# Reading a nanobody interface with an Asp23/Gls24 family protein

The starting design is a 112-residue nanobody that uses all three of its binding loops (CDRs) and part of its framework to sit against the target, a bacterial Asp23/Gls24 family envelope stress response protein.

Target sequence: MSMDFIVSDQAIIQIIGDTLKEFEEIEGLGSDFAKEFIDIFDREEVKRGIKIKRENGKIFIDLLLRVYYLSEISKIAKTIRERVEENLEKLTNCKLEEINIYVIDVKDKSET

Starting nanobody: EVQLVESGGGLVQAGGSLRLSCVASGITLDGRLMAWYRQPPGNERDWVATILKDLTVYADSVKGRFTVSRDNAKNTLYLQMNSLEPEDTATYYCWDNFKNIWGQGTLVTVSS

The predicted pose of the binder on its target:
Amino acid sequence: MSMDFIVSDQAIIQIIGDTLKEFEEIEGLGSDFAKEFIDIFDREEVKRGIKIKRENGKIFIDLLLRVYYLSEISKIAKTIRERVEENLEKLTNCKLEEINIYVIDVKDKSET
Amino acid sequence: EVQLVESGGGLVQAGGSLRLSCVASGITLDGRLMAWYRQPPGNERDWVATILKDLTVYADSVKGRFTVSRDNAKNTLYLQMNSLEPEDTATYYCWDNFKNIWGQGTLVTVSS
Repeated sequence: MSMDFIVSDQAIIQIIGDTLKEFEEIEGLGSDFAKEFIDIFDREEVKRGIKIKRENGKIFIDLLLRVYYLSEISKIAKTIRERVEENLEKLTNCKLEEINIYVIDVKDKSET
Repeated sequence: EVQLVESGGGLVQAGGSLRLSCVASGITLDGRLMAWYRQPPGNERDWVATILKDLTVYADSVKGRFTVSRDNAKNTLYLQMNSLEPEDTATYYCWDNFKNIWGQGTLVTVSS
């Protein structure tokens, strides 16, 4: 069908990273210090802040985010899913089946 | 199976207090981003408060009157509501960011 069904994790990570720049609330991805998540994510996934799973041509993504302040997270998560899904489908022709957004830390803007 | 169950709602006079509980099963609440939301009758769901680790933030409408706390030994999230007003009448939900799970809700009615 399409020659672009083989999309690298690196391409997906790049698209997600660029998409997240649209959100002023997001300081970054991942953490060296997220010990409370090691039962769910391995060390590389926590450090990178992205977990990608592929099943039957469908993509499942978990994002570990750092934010500048706590707020109504469910609303931000909905918008992030919509934008990530749109960009992934446009640029890679892959269907995003599920995206989970986990806020793992708050980064004070005064430290930037 | 992961489940959140709210309780503690009821009828209270304006100026009164209530404490809501959200008991989790199938997950451990320690360290997770959790939130309280409320849905007034006939309206959309509104954000009330967020907790991550020991950090808390509140919507302006409840700041100074509501307090979120967590009891890790009981795997329970609390919402202490003081100085209740008729405008606080709503079904209150707890939310777990990590699993994107909502409880069934508990109704709070504040009468004048």

All structures and effects described here come from computation, not from experiment. Residues are numbered sequentially along each chain, without an antibody numbering scheme, and every mutation is in the binder.

The nanobody mainly covers two neighbouring stretches of the target: a loop running from Leu70 into a helix at Ser74, and a largely extended segment from Ile101 to Val106. Binder Leu33 in CDR1 and Leu52 in CDR2 each bridge the two. Framework residues Tyr37 and Trp47 meet the first stretch, as does Trp95 of CDR3, while binder Asn97 and Phe98 lie along the second. To one side, binder Lys53 forms a salt bridge with target Glu36.

## Between the target's loop and strand

Trial 1 introduces L52A and F98L, and predicted affinity is compromised. In the baseline, meaning the best design so far, binder Leu52 rests against target Leu70, Val103, Ile104 and Asp105, and binder Phe98 against target Tyr102. The variant cannot be placed reliably, so its contacts are unknown. Both mutations remove nonpolar surface, a plausible cause of the loss, but their effects cannot be separated.

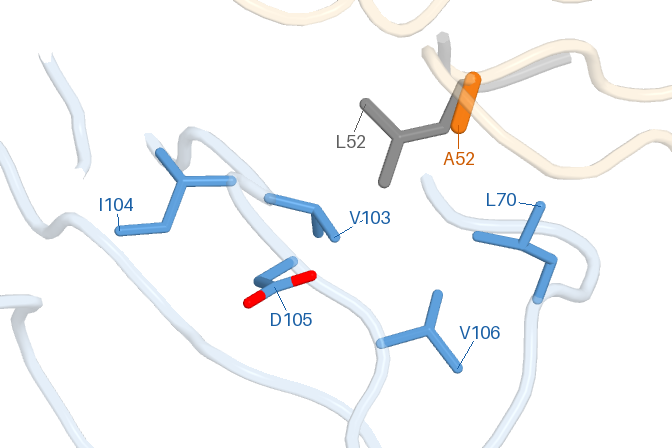
L52A overlaid on the baseline pose near target Leu70 and Val103 to Val106, with the old side chain gray, the new one orange and target residues blue. In every panel, a dashed line is a polar contact in that particular model; the description keeps to bonds found in a majority of the models.

In trial 2, the L33K variant's affinity probably sinks below the baseline. Binder Leu33 nestles against target Ile73 and Val103, and with lysine there the model finds no dependable arrangement. Burying a charge between two hydrocarbon side chains would strip it of water without offering a partner, which may explain the drop.

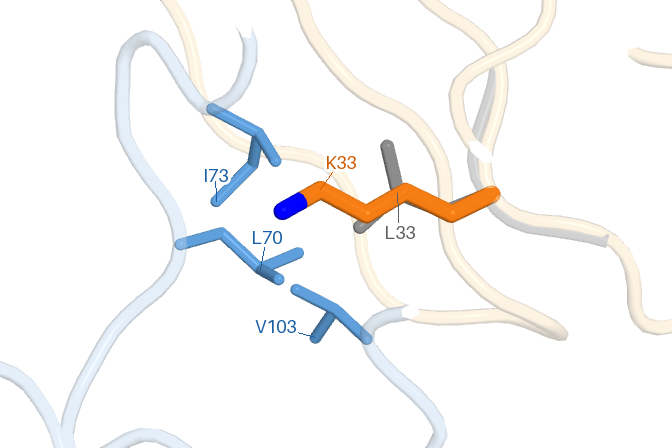
L33K overlaid on the baseline pose, with target Leu70, Ile73 and Val103.

Trial 3 evaluates W95I, which hurts predicted binding. Binder Trp95 covers target Ile73 and Ser74 where the loop becomes a helix, and the variant's placement is uncertain. Isoleucine is also hydrophobic, so the position seems to need the reach or broad face of the indole ring as well.

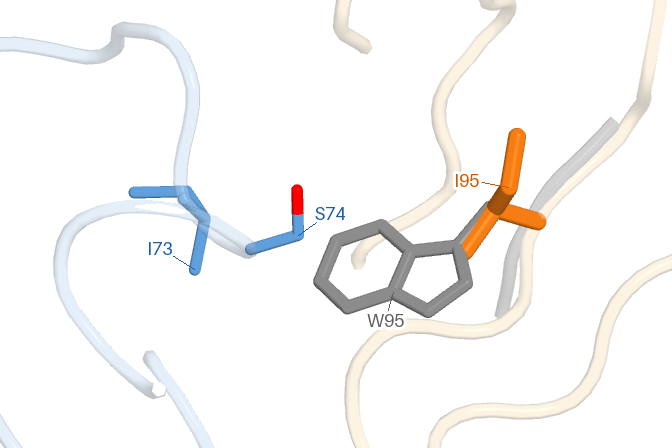
W95I superimposed on the baseline pose beside target Ile73 and Ser74.

Incorporating T50S in trial 4 is not expected to alter affinity appreciably. Binder Thr50 in CDR2 touches target Leu70 and hydrogen-bonds to the backbone of target Ser71. Serine retains the hydroxyl and could make the same bond, although the modelled complex is too uncertain to confirm that. The starting design remains the baseline.

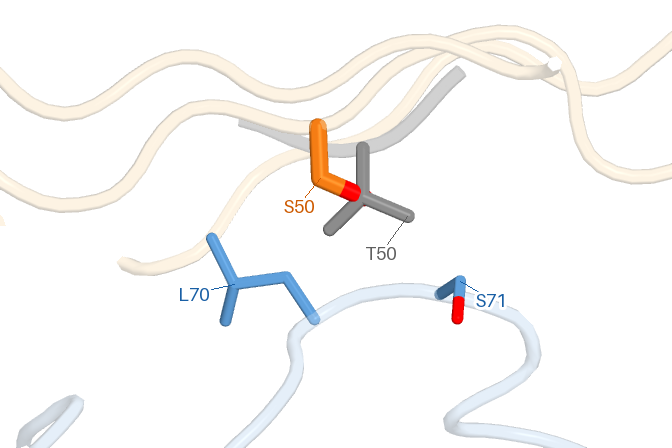
T50S with target Leu70 and Ser71.

Trial 5 combines L52W and F98I, and the variant is predicted to bind more strongly than the baseline. Binder Trp52 keeps the leucine's partners, extends to target Val106 and adds a hydrogen bond to the backbone of target Val103. Tryptophan suits an exposed strand because it offers both a wide packing surface and a ring NH donor. Binder Ile98 still meets target Tyr102 and now touches target Asn100, while its backbone hydrogen-bonds to target Arg81 and to the backbone of target Ile101.

The whole nanobody also shifts. Binder Thr50 gains a hydrogen bond to target Ser74, binder Trp95 reaches target Ala77, and the backbone of binder Asn97 bonds to target Arg81. In exchange, binder Leu33 leaves target Ile73, binder Trp47 leaves target Glu72, and binder Tyr37 loses its bond to target Ser74. Neither mutation can be credited alone, and both are carried forward.

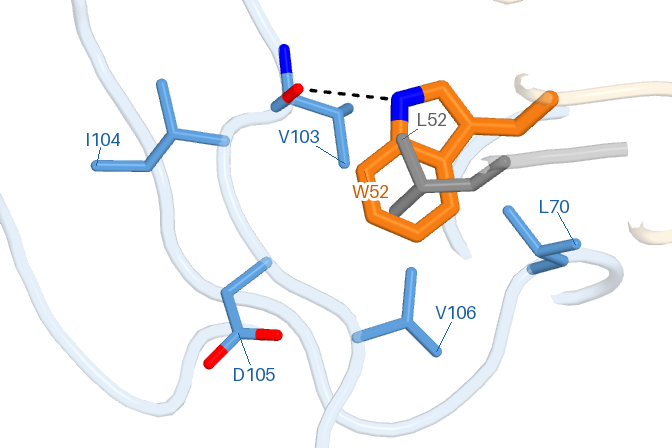
L52W among target Leu70, Val103, Ile104, Asp105 and Val106.

## The central contacts and the CDR2 turn

Introduced together in trial 6, L33Y and N97Y severely compromise predicted affinity. In the baseline, binder Leu33 contacts target Val103, and binder Asn97 hydrogen-bonds to the backbone of target Ile101 while its own backbone engages target Arg81. No trustworthy pose emerges for the variant. Two large rings may crowd the interface, and tyrosine is unlikely to reproduce the bond made by a short amide.

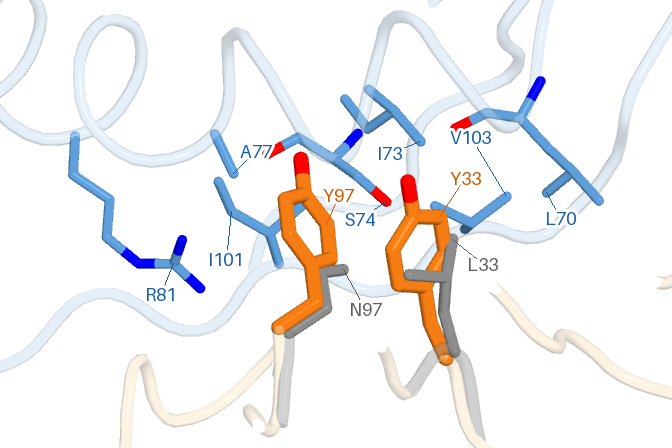
N97Y and L33Y laid onto the baseline pose, with target residues including Ile73, Arg81, Ile101 and Val103.

In trial 7, the L55I variant's affinity probably stays level with the baseline. Binder Leu55 only grazes target Leu70, whereas isoleucine settles against it more fully. The closer contact brings no clear computed benefit, a reminder that added packing need not improve a design. Leucine stays.

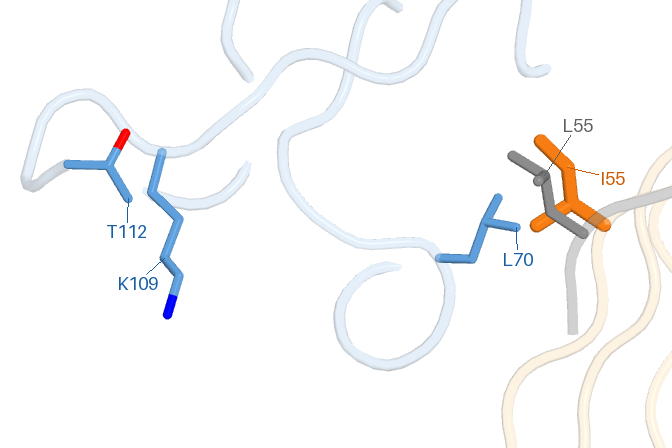
L55I with target Leu70, Lys109 and Thr112.

Trial 8 tests A35T with T50Y, which badly hurts modelled binding. Binder Ala35 lies just within reach of target Ser74, and binder Thr50 hydrogen-bonds to that same serine. The variant has no well-defined placement. Both replacements are larger, so a reasonable inference is that this spot lacks room for one or both.

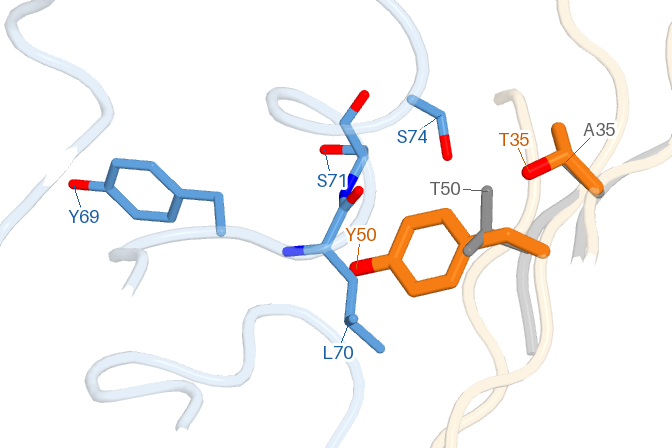
T50Y and A35T overlaid on the baseline pose near target Tyr69, Leu70, Ser71 and Ser74.

Incorporating D54G in trial 9 leaves predicted affinity essentially unchanged. Binder position 54 lies in CDR2 but makes no lasting contact with the target as either aspartate or glycine, consistent with a side chain that contributes little to the interface. The mutation is not kept.

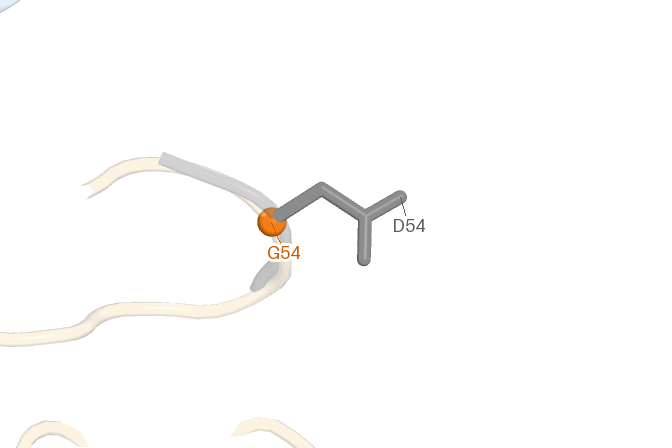
D54G, with no target residue near enough to be drawn.

## The flanks at target Arg81 and Glu36

Trial 10 pairs I98V with N100D, and the variant is expected to show stronger binding than the baseline. Binder Val98 preserves the isoleucine's packing against target Asn100 and Tyr102, along with its backbone bonds to target Arg81 and Ile101. Binder Asp100 lies against target Arg81, just as the asparagine does.

The contacts therefore do not explain the gain. A negative charge near arginine may help, although no salt bridge is modelled, or the smaller valine may fit the strand more comfortably. Both mutations join the baseline.

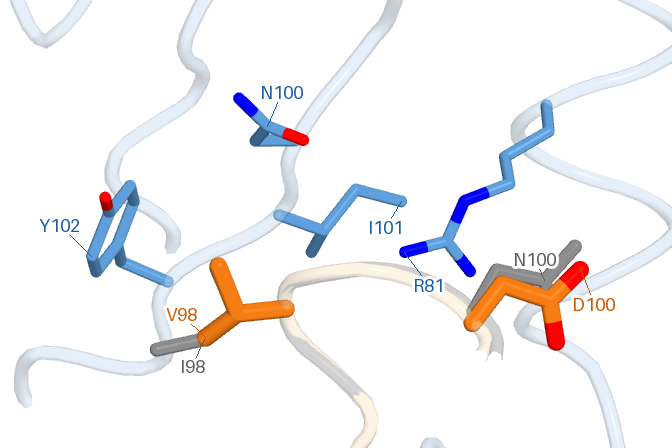
I98V and N100D with target Arg81, Asn100, Ile101 and Tyr102.

Introduced in trial 11, K53L gives a greatly improved predicted affinity. The salt bridge from binder Lys53 to target Glu36 disappears, and leucine packs against that glutamate instead. Elsewhere, binder Tyr37 gains packing and a hydrogen bond with target Glu72, binder Trp47 regains contact with the same residue, and binder Val57 loses touch with target Ser71.

An exposed salt bridge is often worth less than it appears, because water competes for both charges and a flexible lysine must be held still. Leucine may provide contact at a lower cost and let the framework seat better. Whatever the mechanism, this single mutation accounts for the improvement, and it is carried forward.

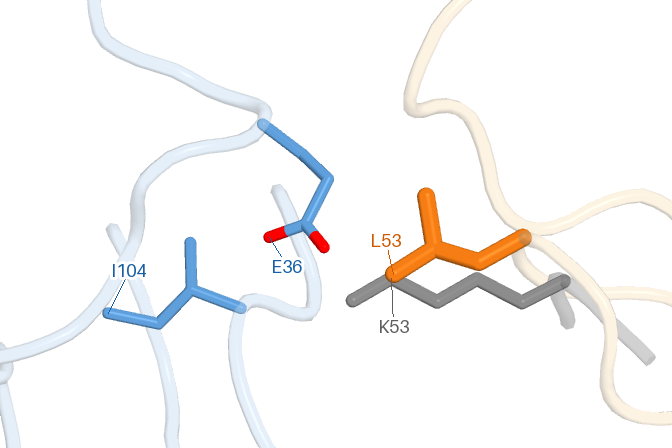
K53L beside target Glu36 and Ile104.

In trial 12, the affinity of the variant carrying L33Y and L53Y probably falls far below the baseline. Binder Leu33, which by now touches both target Ile73 and Val103 again, keeps only Val103 as a tyrosine. Binder Tyr53 merely brushes target Glu36. The nanobody moves, losing the Tyr37 hydrogen bond and Trp47 packing at target Glu72, as well as a bond from binder Thr50 to the backbone of target Leu70. The rings seem to unseat the binder. L33Y also appears in trial 6, but neither trial isolates it.

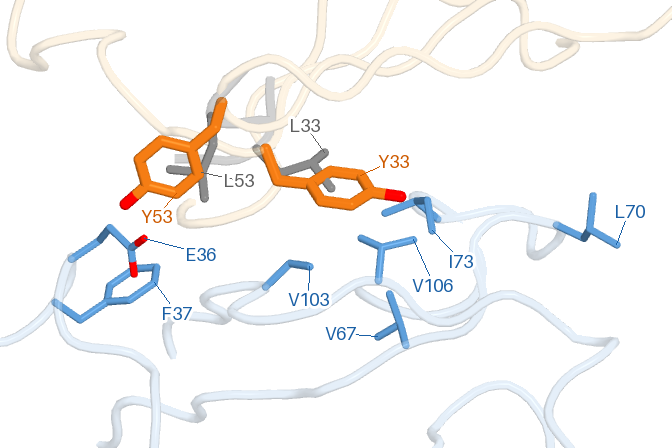
L33Y and L53Y with target residues including Glu36, Phe37, Leu70, Ile73 and Val103.

Trial 13 evaluates L53H with D100A, which sharply weakens computed binding. The baseline has binder Leu53 against target Glu36 and binder Asp100 against target Arg81, while the variant cannot be positioned with confidence. Histidine is more polar than leucine, and alanine removes both reach and charge, so either flank could be responsible.

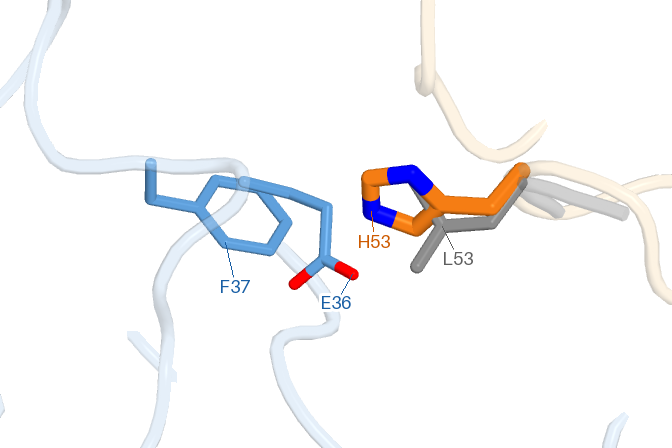
L53H superimposed on the baseline pose next to target Glu36 and Phe37.

Incorporating L53A and V57I in trial 14 is predicted to reduce affinity. Binder Ala53 scarcely reaches target Glu36, whereas binder Ile57 maintains the valine's contact with target Leu70. Binder Tyr37 stops packing against target Glu72, and binder Lys99 trades its hydrogen bond to target Asn100 for simple contact. The shortened side chain at 53 is the more obvious suspect, though V57I may contribute.

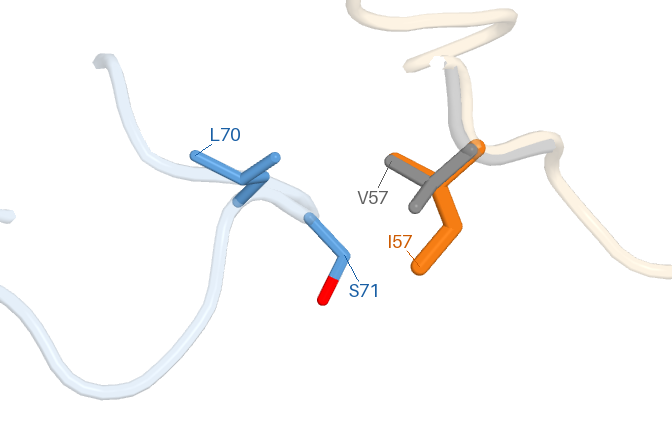
V57I with target Leu70 and Ser71.

The D54S variant of trial 15 is expected to bind on par with the baseline. Neither aspartate nor serine holds a steady contact with the target. Together with the glycine result, this suggests a tolerant position directly beside a sensitive one. Binder Asp54 is retained.

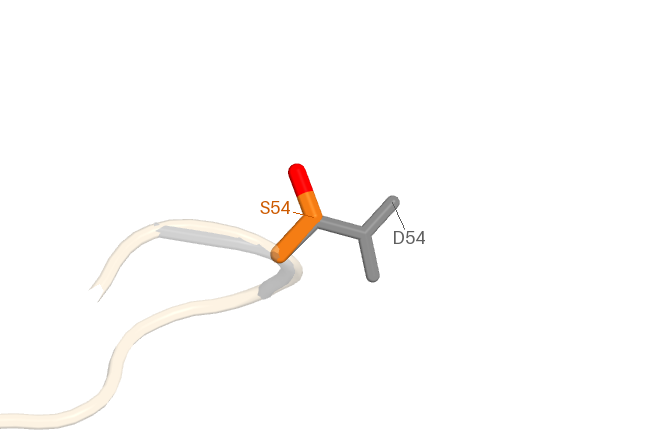
D54S, with no target residue within drawing range.

## CDR3 along the strand and CDR2 against the loops

Introduced in trial 16, N97R gives a much poorer predicted affinity. Binder Asn97 links the target's strand and helix through hydrogen bonds to the Ile101 backbone and to Arg81. The arginine variant yields no reliable complex. Its side chain is probably too long for this space, and it would bring positive charge toward a target helix that already carries Lys75, Lys78 and Arg81. A size limit would also fit the tyrosine tried here earlier.

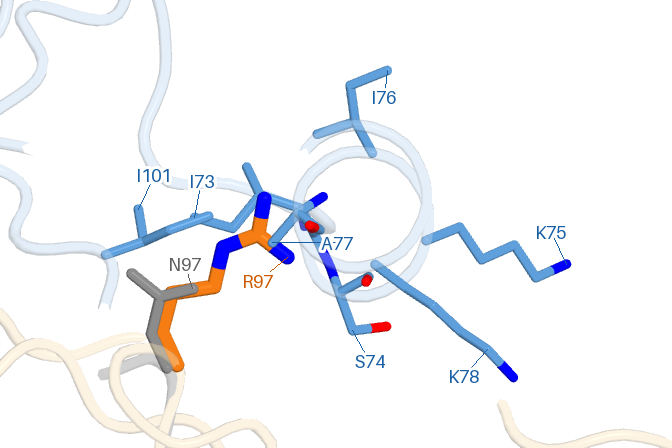
N97R laid onto the baseline pose, with target Ile73 to Lys78 and Ile101.

In trial 17, the L53D variant's affinity probably sinks far below the baseline. Binder Leu53 leans on target Glu36, but aspartate makes no persistent contact at all. Binder Lys99 also loses its hydrogen bond to target Asn100 and simply rests against it. Aspartate is not much smaller than leucine, so the likely problems are lost nonpolar surface and repulsion from the glutamate.

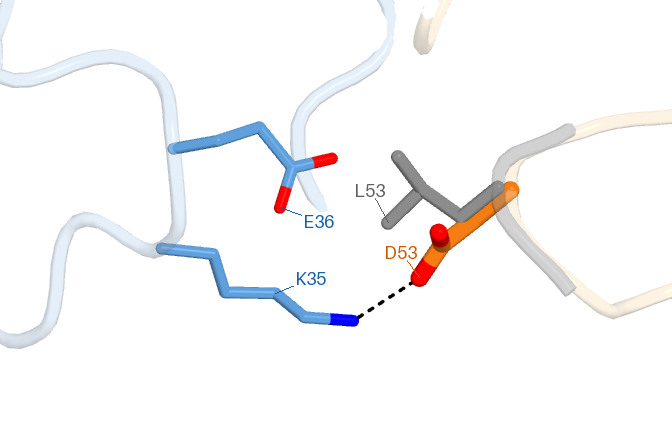
L53D near target Lys35 and Glu36.

Trial 18 tests V57H with V98L, which greatly hurts predicted binding. Binder Val57 normally touches target Leu70, and binder Val98 lies against target Asn100 and Tyr102 while pairing its backbone with target Ile101. The variant's pose is unresolved. Valine and isoleucine branch at the beta carbon and favor extended backbones, so leucine may support that pairing less well. Histidine could equally be a poor neighbour for target Leu70.

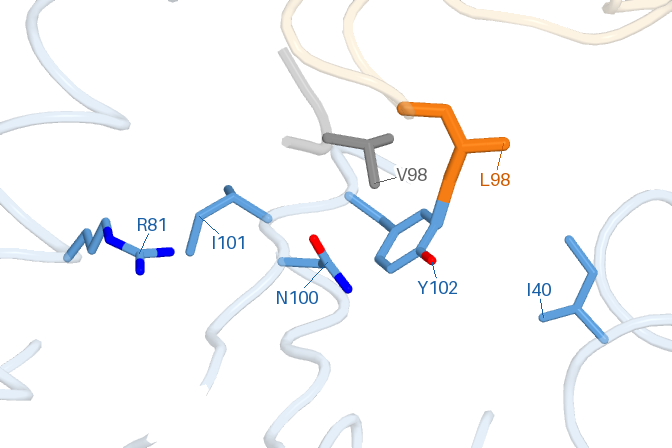
V98L with target Ile40, Arg81, Asn100, Ile101 and Tyr102.

Incorporating K99R and D100Y in trial 19 is expected to reduce affinity. Binder Arg99 keeps the lysine's salt bridge to target Glu98 but loses the hydrogen bond to target Asn100. Binder Tyr100 spreads beyond target Arg81 onto Ala77 and Lys78, and binder Leu33 picks up target Leu70. Meanwhile, binder Tyr37 loses its hydrogen bond to target Glu72 and its packing against target Glu72 and Ser74. The extra helix contact apparently does not repay these losses or the removal of a negative charge, and the baseline stands.

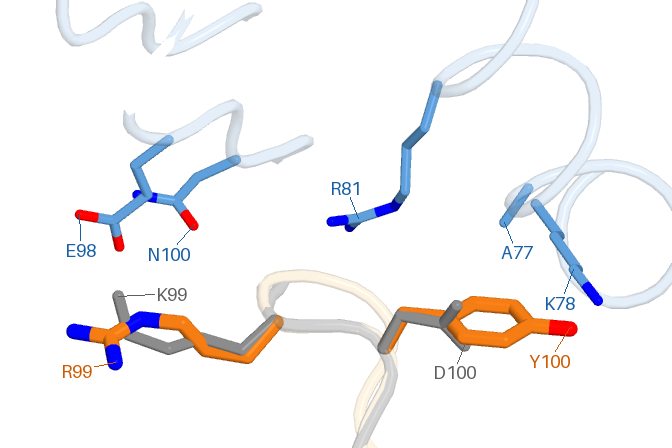
K99R and D100Y with target Ala77, Lys78, Arg81, Glu98 and Asn100.

## What the target wants from a binder

The best design is the one from trial 11, which differs from the start by L52W, K53L, F98V and N100D. Its predicted binding is far stronger than that of the starting nanobody, and its interface is modelled with confidence.

Final nanobody: EVQLVESGGGLVQAGGSLRLSCVASGITLDGRLMAWYRQPPGNERDWVATIWLDLTVYADSVKGRFTVSRDNAKNTLYLQMNSLEPEDTATYYCWDNVKDIWGQGTLVTVSS

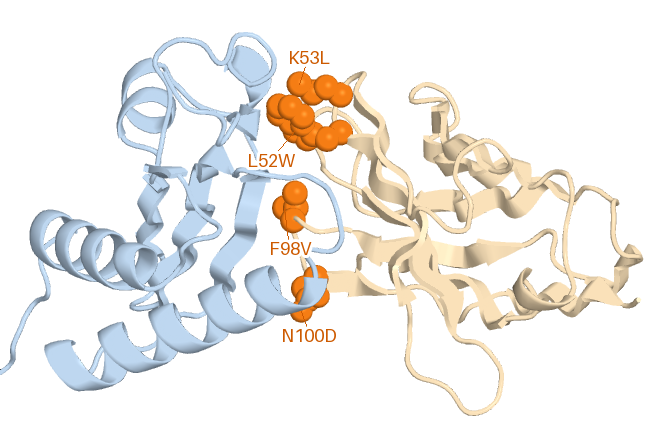
The whole final complex, with the target pale blue, the binder pale orange and the side chains that differ from the start shown as orange spheres.

The predictions favor a hydrophobic centre over target Leu70, Ile73 and Val103, supplied by binder Leu33, Trp52 and Trp95 and supported by Val57. Single mutations argue for leucine at 33 and tryptophan at 95, while the case for Trp52 rests on paired changes. Beside target Glu36, the clearest preference is for a medium-sized nonpolar side chain at binder position 53, where leucine outperforms even a salt-bridging lysine.

Along the target's strand, the favored CDR3 has a compact hydrogen-bonding Asn97 and a beta-branched residue at 98, both engaging the backbone of target Ile101. Binder Lys99 faces target Glu98 and binder Asp100 faces target Arg81, although binder positions 98 to 100 are never varied alone. Framework Tyr37 and Trp47 complete the interface around target Glu72.

Binder position 54 tolerates glycine or serine, and conservative swaps at 50 and 55 make little predicted difference. The predictions disfavor lysine at 33, a smaller aliphatic residue at 95, an acid at 53 and a long, positively charged side chain at 97. Less directly, the paired mutations warn against added bulk at binder positions 33, 35 and 50, aromatic rings at 53, and leucine at 98.